# Editing a minibinder against an imelysin-like protein

Our target is an imelysin-like domain-containing protein from the FCB group.

Target sequence: MIRRFLALAVLTALVACDNTEDVDELKSYVQTVHGFEDYNRQVEALITRFDDPTSAITDADITAARQKLDDYAAAVRAVPTPSENVLKHTHQLYVRTFGDARKLARDETGDTKRQAQSVAIGLRRLRTAIEDRVYPSLDVMLARENLEGGEYELGWPED

Starting minibinder: SEAKERYIEALINGIKALFLEYAELSGISVDDILAGVDARLGNLPDLFDYLKEQIKKFREAVEADEGEDEASRLRRIVVKFMEEALRELGRLLQ

This is the structural model for those sequences.
Amino acid sequence: MIRRFLALAVLTALVACDNTEDVDELKSYVQTVHGFEDYNRQVEALITRFDDPTSAITDADITAARQKLDDYAAAVRAVPTPSENVLKHTHQLYVRTFGDARKLARDETGDTKRQAQSVAIGLRRLRTAIEDRVYPSLDVMLARENLEGGEYELGWPED
Amino acid sequence: SEAKERYIEALINGIKALFLEYAELSGISVDDILAGVDARLGNLPDLFDYLKEQIKKFREAVEADEGEDEASRLRRIVVKFMEEALRELGRLLQ
């Protein structure tokens, strides 16, 4: 009887998840992630340039693009891991999106043209993962708390 | 209300994101399932029944998976979140 009552109370709490500390953690995390918009704009600009067949992509451009991806990955990895389970999972997903993107972008086989294509593939994989998996997961939590506008707006920039 | 409609839309997009995460962890395509979601956006009761059917299949797949590696653990967590999101969607549609 007591164990079934406690289990029901826990389920009720999960459904009515409105813990002030969890909401403050969500706000802080999203404000930090919103601060990465400059990284997103730079990644989008790189995708646009590397996909343009008229662009003269150099080895120095490829090196700079790989470094930008590494800098962004490090910035996300430096964010403190959240304690709330769904937000923690979303953060771990965000960190993981860089592993695949960096592997693709770091393919050094072939000439400059082939390496530029590998960089573009890696950057597009990152964009897709953020736009289709990371940001929608955060927006569920923001929408549940009726948080919108300003530093809570998350979206992939257009070039 | 407008806030409720925004939350329903966000929740549907979040479920699609969980499908994509499951697909990545499993090496499968969920494109047909995502197309099925998009085709039903105009009829939320039909969409709910469709999501329930698809999420049940994912639950059955993770129950059949006896793996203890990180990918197997993450697939079970992702399916748990799918089921929680489906229950929340059901509550909002009542």

Everything I say about structures and binding comes from computational prediction, not from measurement.

## The first and fourth helices

In the R6N/I77Q mutant, the predicted bond with the target was stronger than in the starting design. On the binder's first helix, R6 had formed a salt bridge with target D139, rested against A143 and E148, and hydrogen-bonded to the backbone of L147. The shorter N6 only grazed E148, and binder A10 also lost its packing against D139.

On the fourth helix, I77 had just brushed target H89, whereas Q77 lay against it and made a hydrogen bond. An amide suits a histidine neighbour, so I suspect that helped, although the two edits were never separated. This mutant became the current lead.

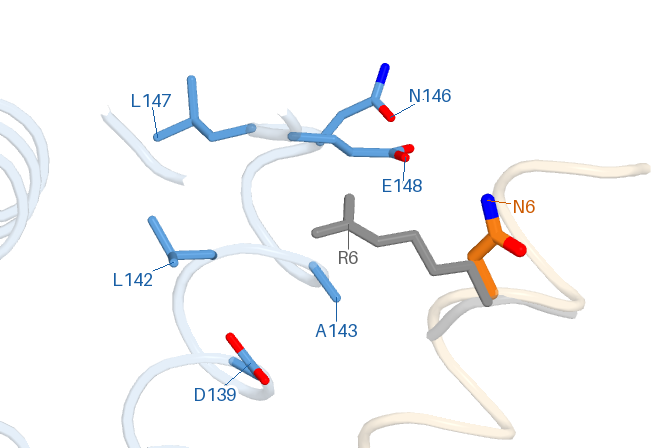
R6N near target D139, A143, L147 and E148, with the old side chain in gray, the new one in orange and target residues in blue. The close-ups each come from a single predicted structure, whose polar contacts are dashed; the discussion ignores those that don't recur across predictions.

Here's my read on S29P/K52H: probably no real difference in affinity. Binder position 29 sat in a loop and position 52 on the third helix, and neither kept up contact with the target before or after. Neither edit was carried forward.

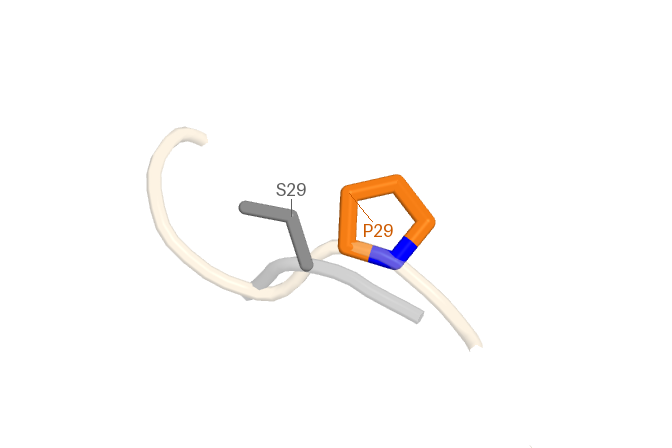
S29P, with no target residue near enough to be drawn.

With E88I introduced, the binder's predicted affinity fell sharply. E88, on the fourth helix, had made no lasting contact with the target, yet with isoleucine there the binder could not be placed reliably. The contacts did not explain this, and the glutamate stayed.

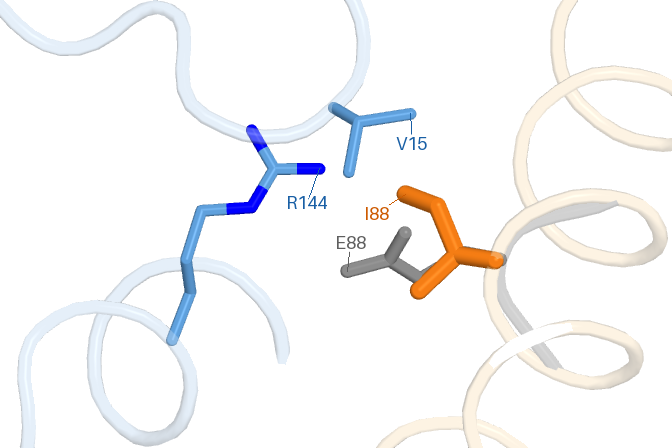
E88I, shown with target V15 and R144.

## The patch around target V140

The A10L/G14I mutant probably bound the target far worse. On the first helix, A10 had lightly touched target D139, V140 and A143, while G14 had skimmed P136 and V140. With both enlarged, no convincing arrangement of the complex emerged. Two branched side chains may have crowded this close approach, but I could not blame either alone. Both were dropped.

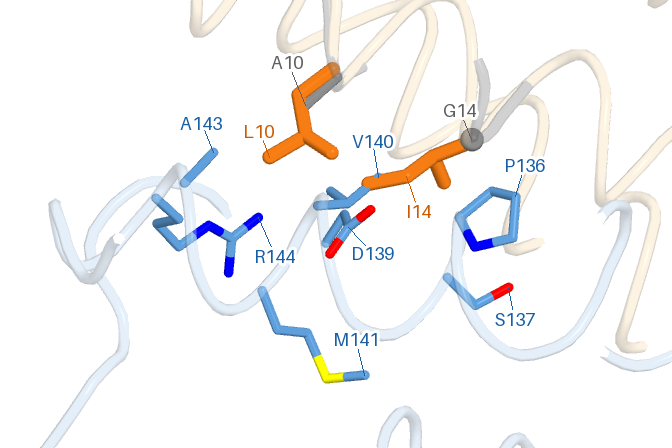
A10L/G14I, facing target P136, D139, V140 and A143.

In the Y7E mutant, the modelled bond was much weaker than in the current lead. Binder Y7 had laid its ring against target A143 and R144, and with glutamate the model found no dependable fit. You might expect an acid to pair well with that arginine, but the broad surface of the ring apparently mattered more. Y7 was kept.

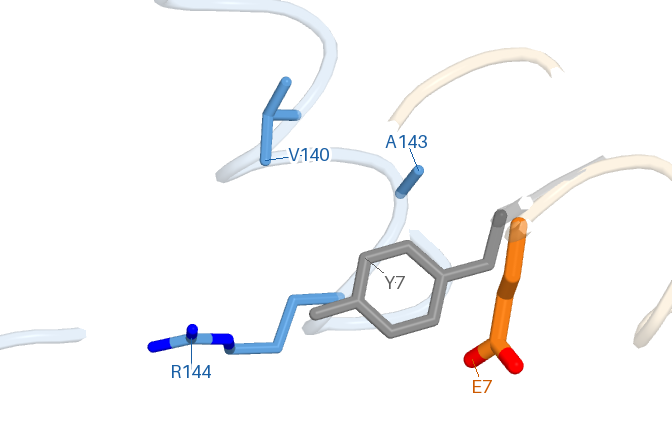
Y7E beside target V140, A143 and R144.

My read on L25I was a probable gain in affinity. Neither leucine nor isoleucine at this first-helix position held a contact with the target, so the interface offered no explanation. Moving the side chain's branch closer to the backbone may have altered the binder's own packing. L25I joined R6N/I77Q in the current lead.

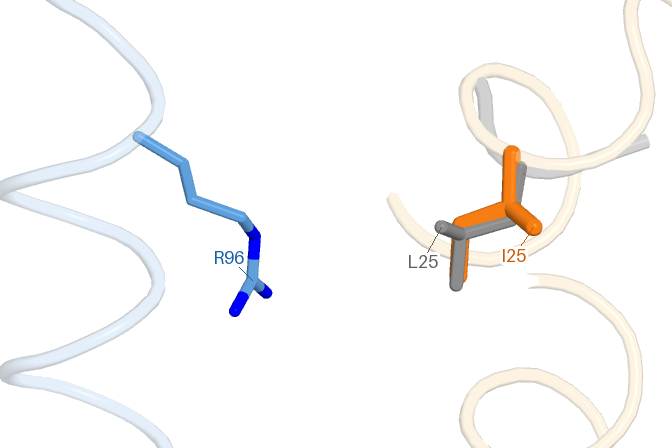
L25I, shown with target R96.

With A10S introduced, the computed affinity fell. Serine made the same glancing contacts with target D139, V140 and A143 that alanine had. A hydroxyl beside mostly nonpolar groups can be costly, and serine also favors a helix less than alanine does. Either could account for the loss, and A10 remained.

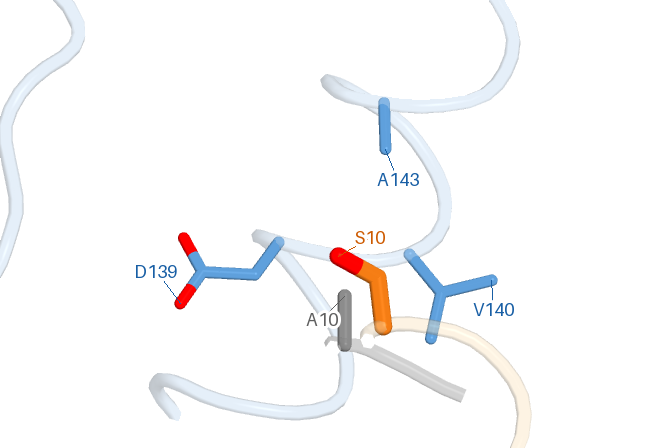
A10S opposite target D139, V140 and A143.

The G14Y mutant bound the target far better, according to the prediction. Where glycine had only skimmed target P136 and V140, tyrosine packed against S137 and V140. Its neighbours responded too: binder Y7, A10 and L11 all gained packing on V140.

I infer that the ring completed a largely nonpolar cluster around that valine. Remember that isoleucine here had fared badly alongside A10L. Position 14 evidently had room for a large side chain, so the earlier trouble may have come from isoleucine's shape or from the leucine at 10. G14Y was carried into the current lead.

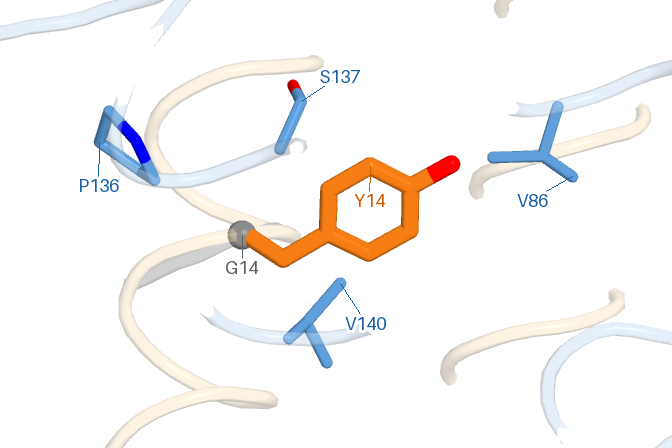
G14Y with target V86, P136, S137 and V140.

## Along the fourth helix

In the R87V mutant, the predicted bond was about as strong as in the current lead. Neither the arginine nor the valine engaged the target steadily, which may be why removing the charge mattered so little. The edit was not retained.

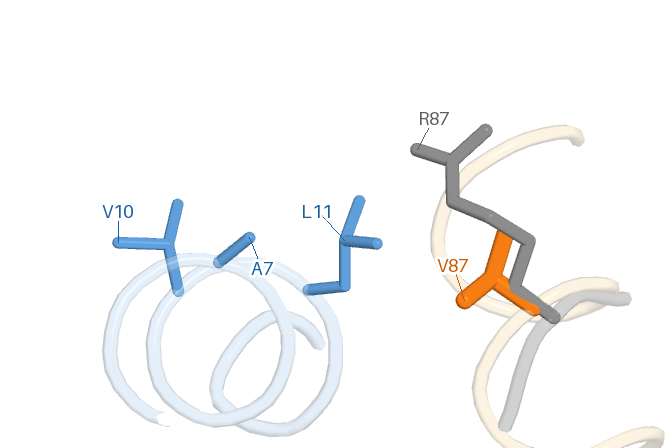
R87V, shown with target A7, V10 and L11.

My read on E88W, one position along, was a probable large loss in affinity. Binder E88 by now grazed target R144, and tryptophan did no more than that, but the binder shifted on the target. Both isoleucine and tryptophan had replaced an acid with a hydrophobic group, so perhaps the negative charge near R144 was useful. So faint a contact made that only a guess. E88 stayed.

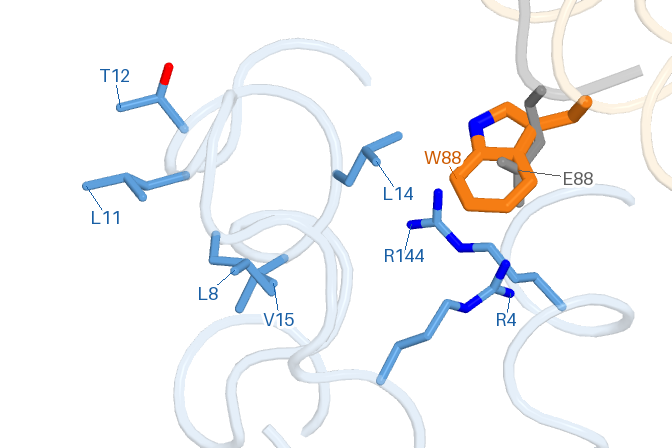
E88W, shown with target R144 and nearby L8, L11, T12 and V15.

## The first helix and its charged neighbours

With L20R introduced, the predicted affinity held steady. Binder L20 had rested against target R133, and arginine lay against both R133 and D132. Its long stem could plausibly stand in for leucine, while its charge met an acid and a base together, perhaps to no net benefit. The current lead kept L20.

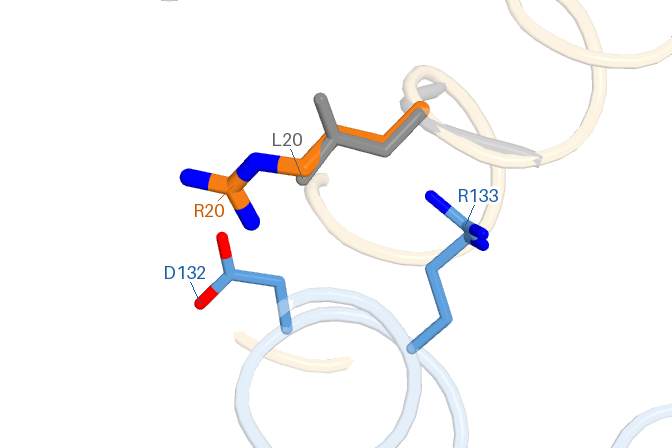
L20R next to target D132 and R133.

The E24D/R87I mutant probably bound the target worse. Binder E24 had formed a salt bridge with target R125 and packed on R133, despite lying near the like-charged D100. Aspartate, one carbon shorter, kept none of these contacts. Position 87 stayed out of contact.

The changes spread through the binder. L20 lost its packing on target R133, and E21 gave up H89 while gaining packing and a salt bridge with R133. N6 picked up a hydrogen bond to target E148. Since valine at 87 had been harmless, I suspect the shortened acid, though it was not tested alone. Neither edit was kept.

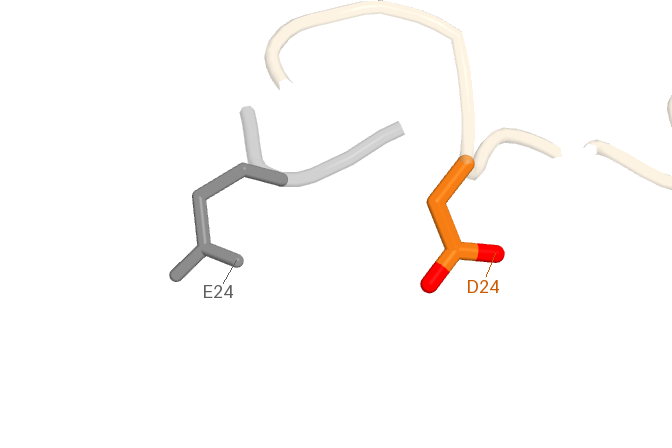
E24D, with no target residue close enough to appear.

In the Y7K mutant, the computed bond was far weaker than in the current lead. Binder Y7 had been covering target V140, A143 and R144, and lysine left the complex without a trustworthy placement. Both a negative and a positive replacement had now fared badly, which pointed to the missing ring as the likely common cause. The tyrosine remained.

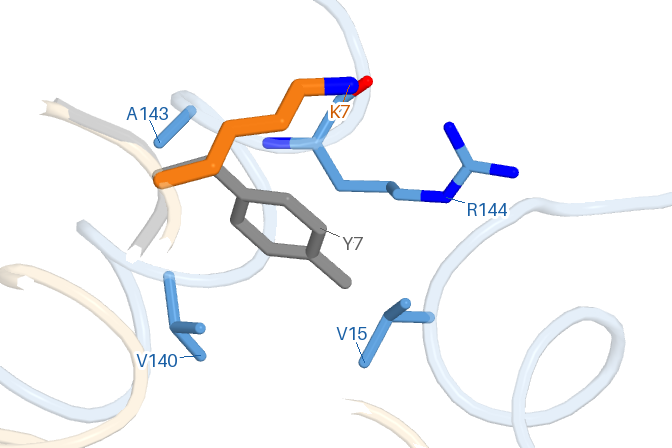
Y7K, shown with target V15, V140, A143 and R144.

## The rim of the interface

For A3L, my read was probably no real change in affinity. Near the start of the binder's first helix, alanine had just reached target N146, and leucine packed against it. Extra contact with a polar loop residue at the edge seemed to be worth little, and the edit was left behind.

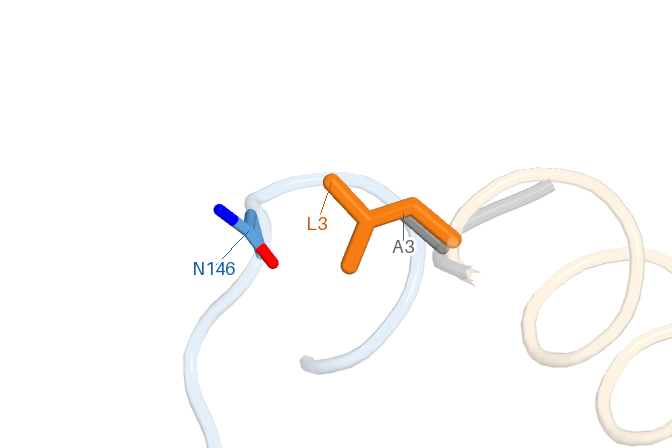
A3L beside target N146.

With R91F introduced, the modelled affinity stayed about level. At this position late in the binder's fourth helix, neither side chain made a persistent contact with the target. Unlike the ring at position 14, this one found no steady partner, and it was not adopted.

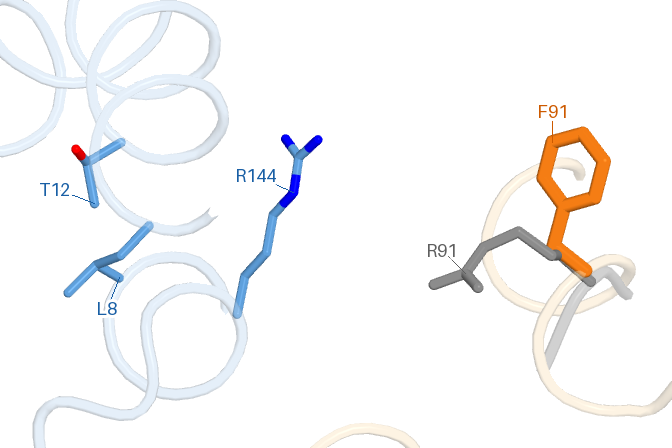
R91F, shown with target L8, T12 and R144.

## Around target H89, R96 and R133

The E21W/L74F mutant was predicted to bind the target worse. Binder E21 had hydrogen-bonded to target H89, packed against H89 and L93, and formed a salt bridge with R96. Tryptophan lay against L93, T97, R133 and V134, but gave up both polar links.

Meanwhile, binder L74 had packed on target R96, whereas phenylalanine only brushed Q92 and R96. Binder A17 also lost its packing on target P136. The new nonpolar contact apparently did not repay these losses, though I could not divide the cost between the edits. Both were discarded.

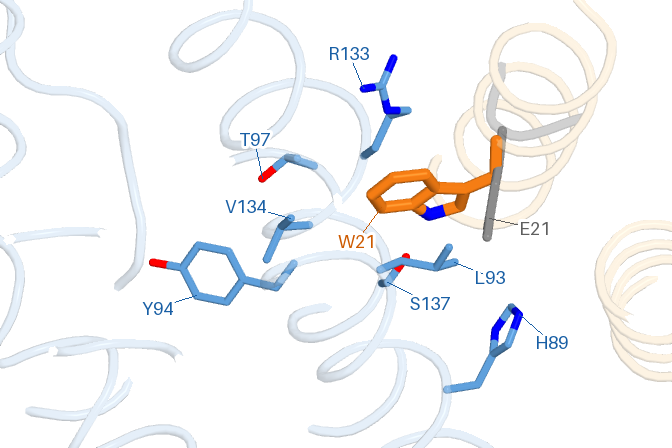
E21W among target H89, L93, T97, R133 and V134.

In the E21K/E88Q mutant, the predicted bond was much weaker than in the current lead, and no credible binding position emerged. Lysine put a positive charge where binder E21 had paired with target R96 and H89. Glutamine neutralized binder E88, which had lain just within reach of target R144. Either edit could have done the damage, and both glutamates were retained.

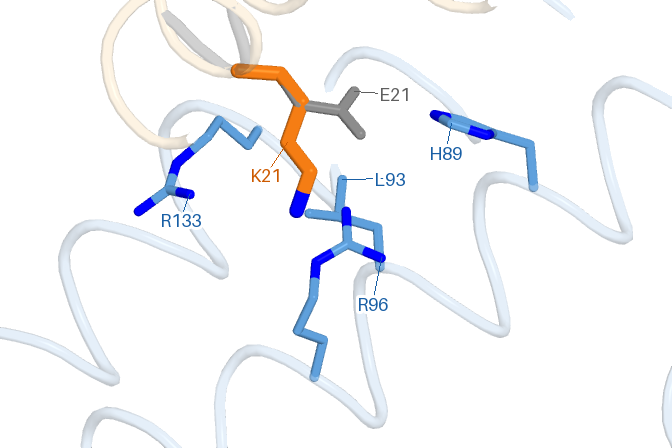
E21K, shown with target H89, L93, R96 and R133.

My read on L20R/R87K was probably no real difference in affinity. As before, binder R20 lay against target D132 and R133, where leucine had packed on R133 alone. Lysine at 87 preserved the charge and, like arginine, had no steady target partner. The current lead was unchanged.

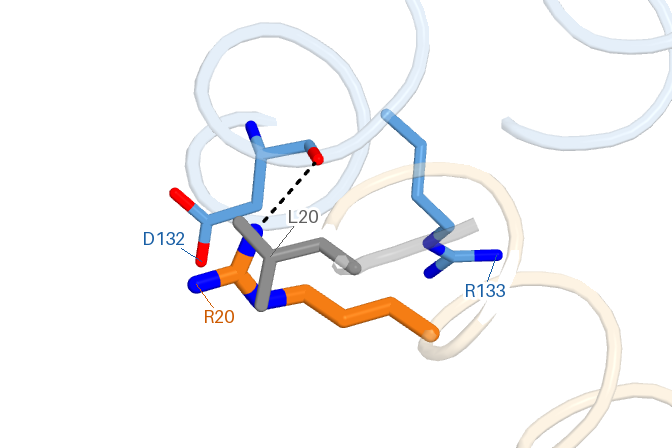
L20R with target D132 and R133.

## What this target wants

The best design overall carried R6N/G14Y/L25I/I77Q. It was predicted to bind far better than the starting design, and its interface was modelled with confidence.

Final sequence: SEAKENYIEALINYIKALFLEYAEISGISVDDILAGVDARLGNLPDLFDYLKEQIKKFREAVEADEGEDEASRLRRQVVKFMEEALRELGRLLQ

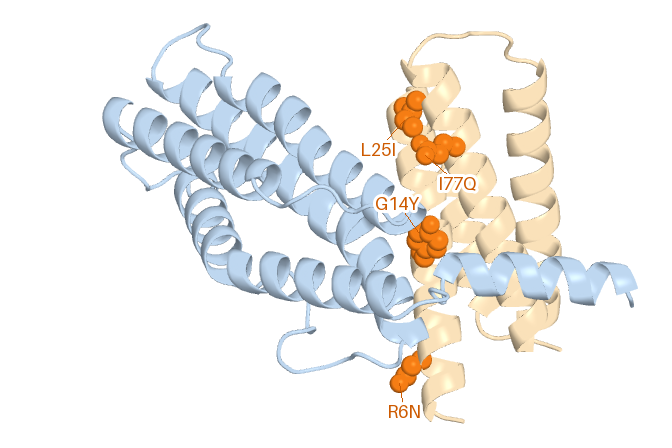
The final complex, with the target in pale blue, the binder in pale orange and the side chains that differ from the start as orange spheres.

The predictions favored a largely nonpolar cluster around target V140, built from aromatic rings at binder positions 7 and 14, a small alanine at 10 and leucine at 11. Further along that helix, A17 rested on target R133 and P136, and position 20 accepted leucine or arginine. Isoleucine was preferred at 25, for reasons the contacts did not reveal.

On the polar side, they favored keeping full-length glutamates at binder positions 21 and 24, paired with target R96 and R125, although the evidence came from combined edits. The fourth helix supplied L74 against target R96, and Q77 and F81 against target H89. Glutamate at 88 was also worth keeping despite its slight contact.

The predictions argued against a charged replacement for binder Y7, serine at 10, branched side chains at 10 and 14 together, and hydrophobic residues at 88. Added bulk at the rim, at positions 3 and 91, brought no expected benefit. The largest predicted gain came from placing a ring against target V140, where neighbouring binder residues could pack with it.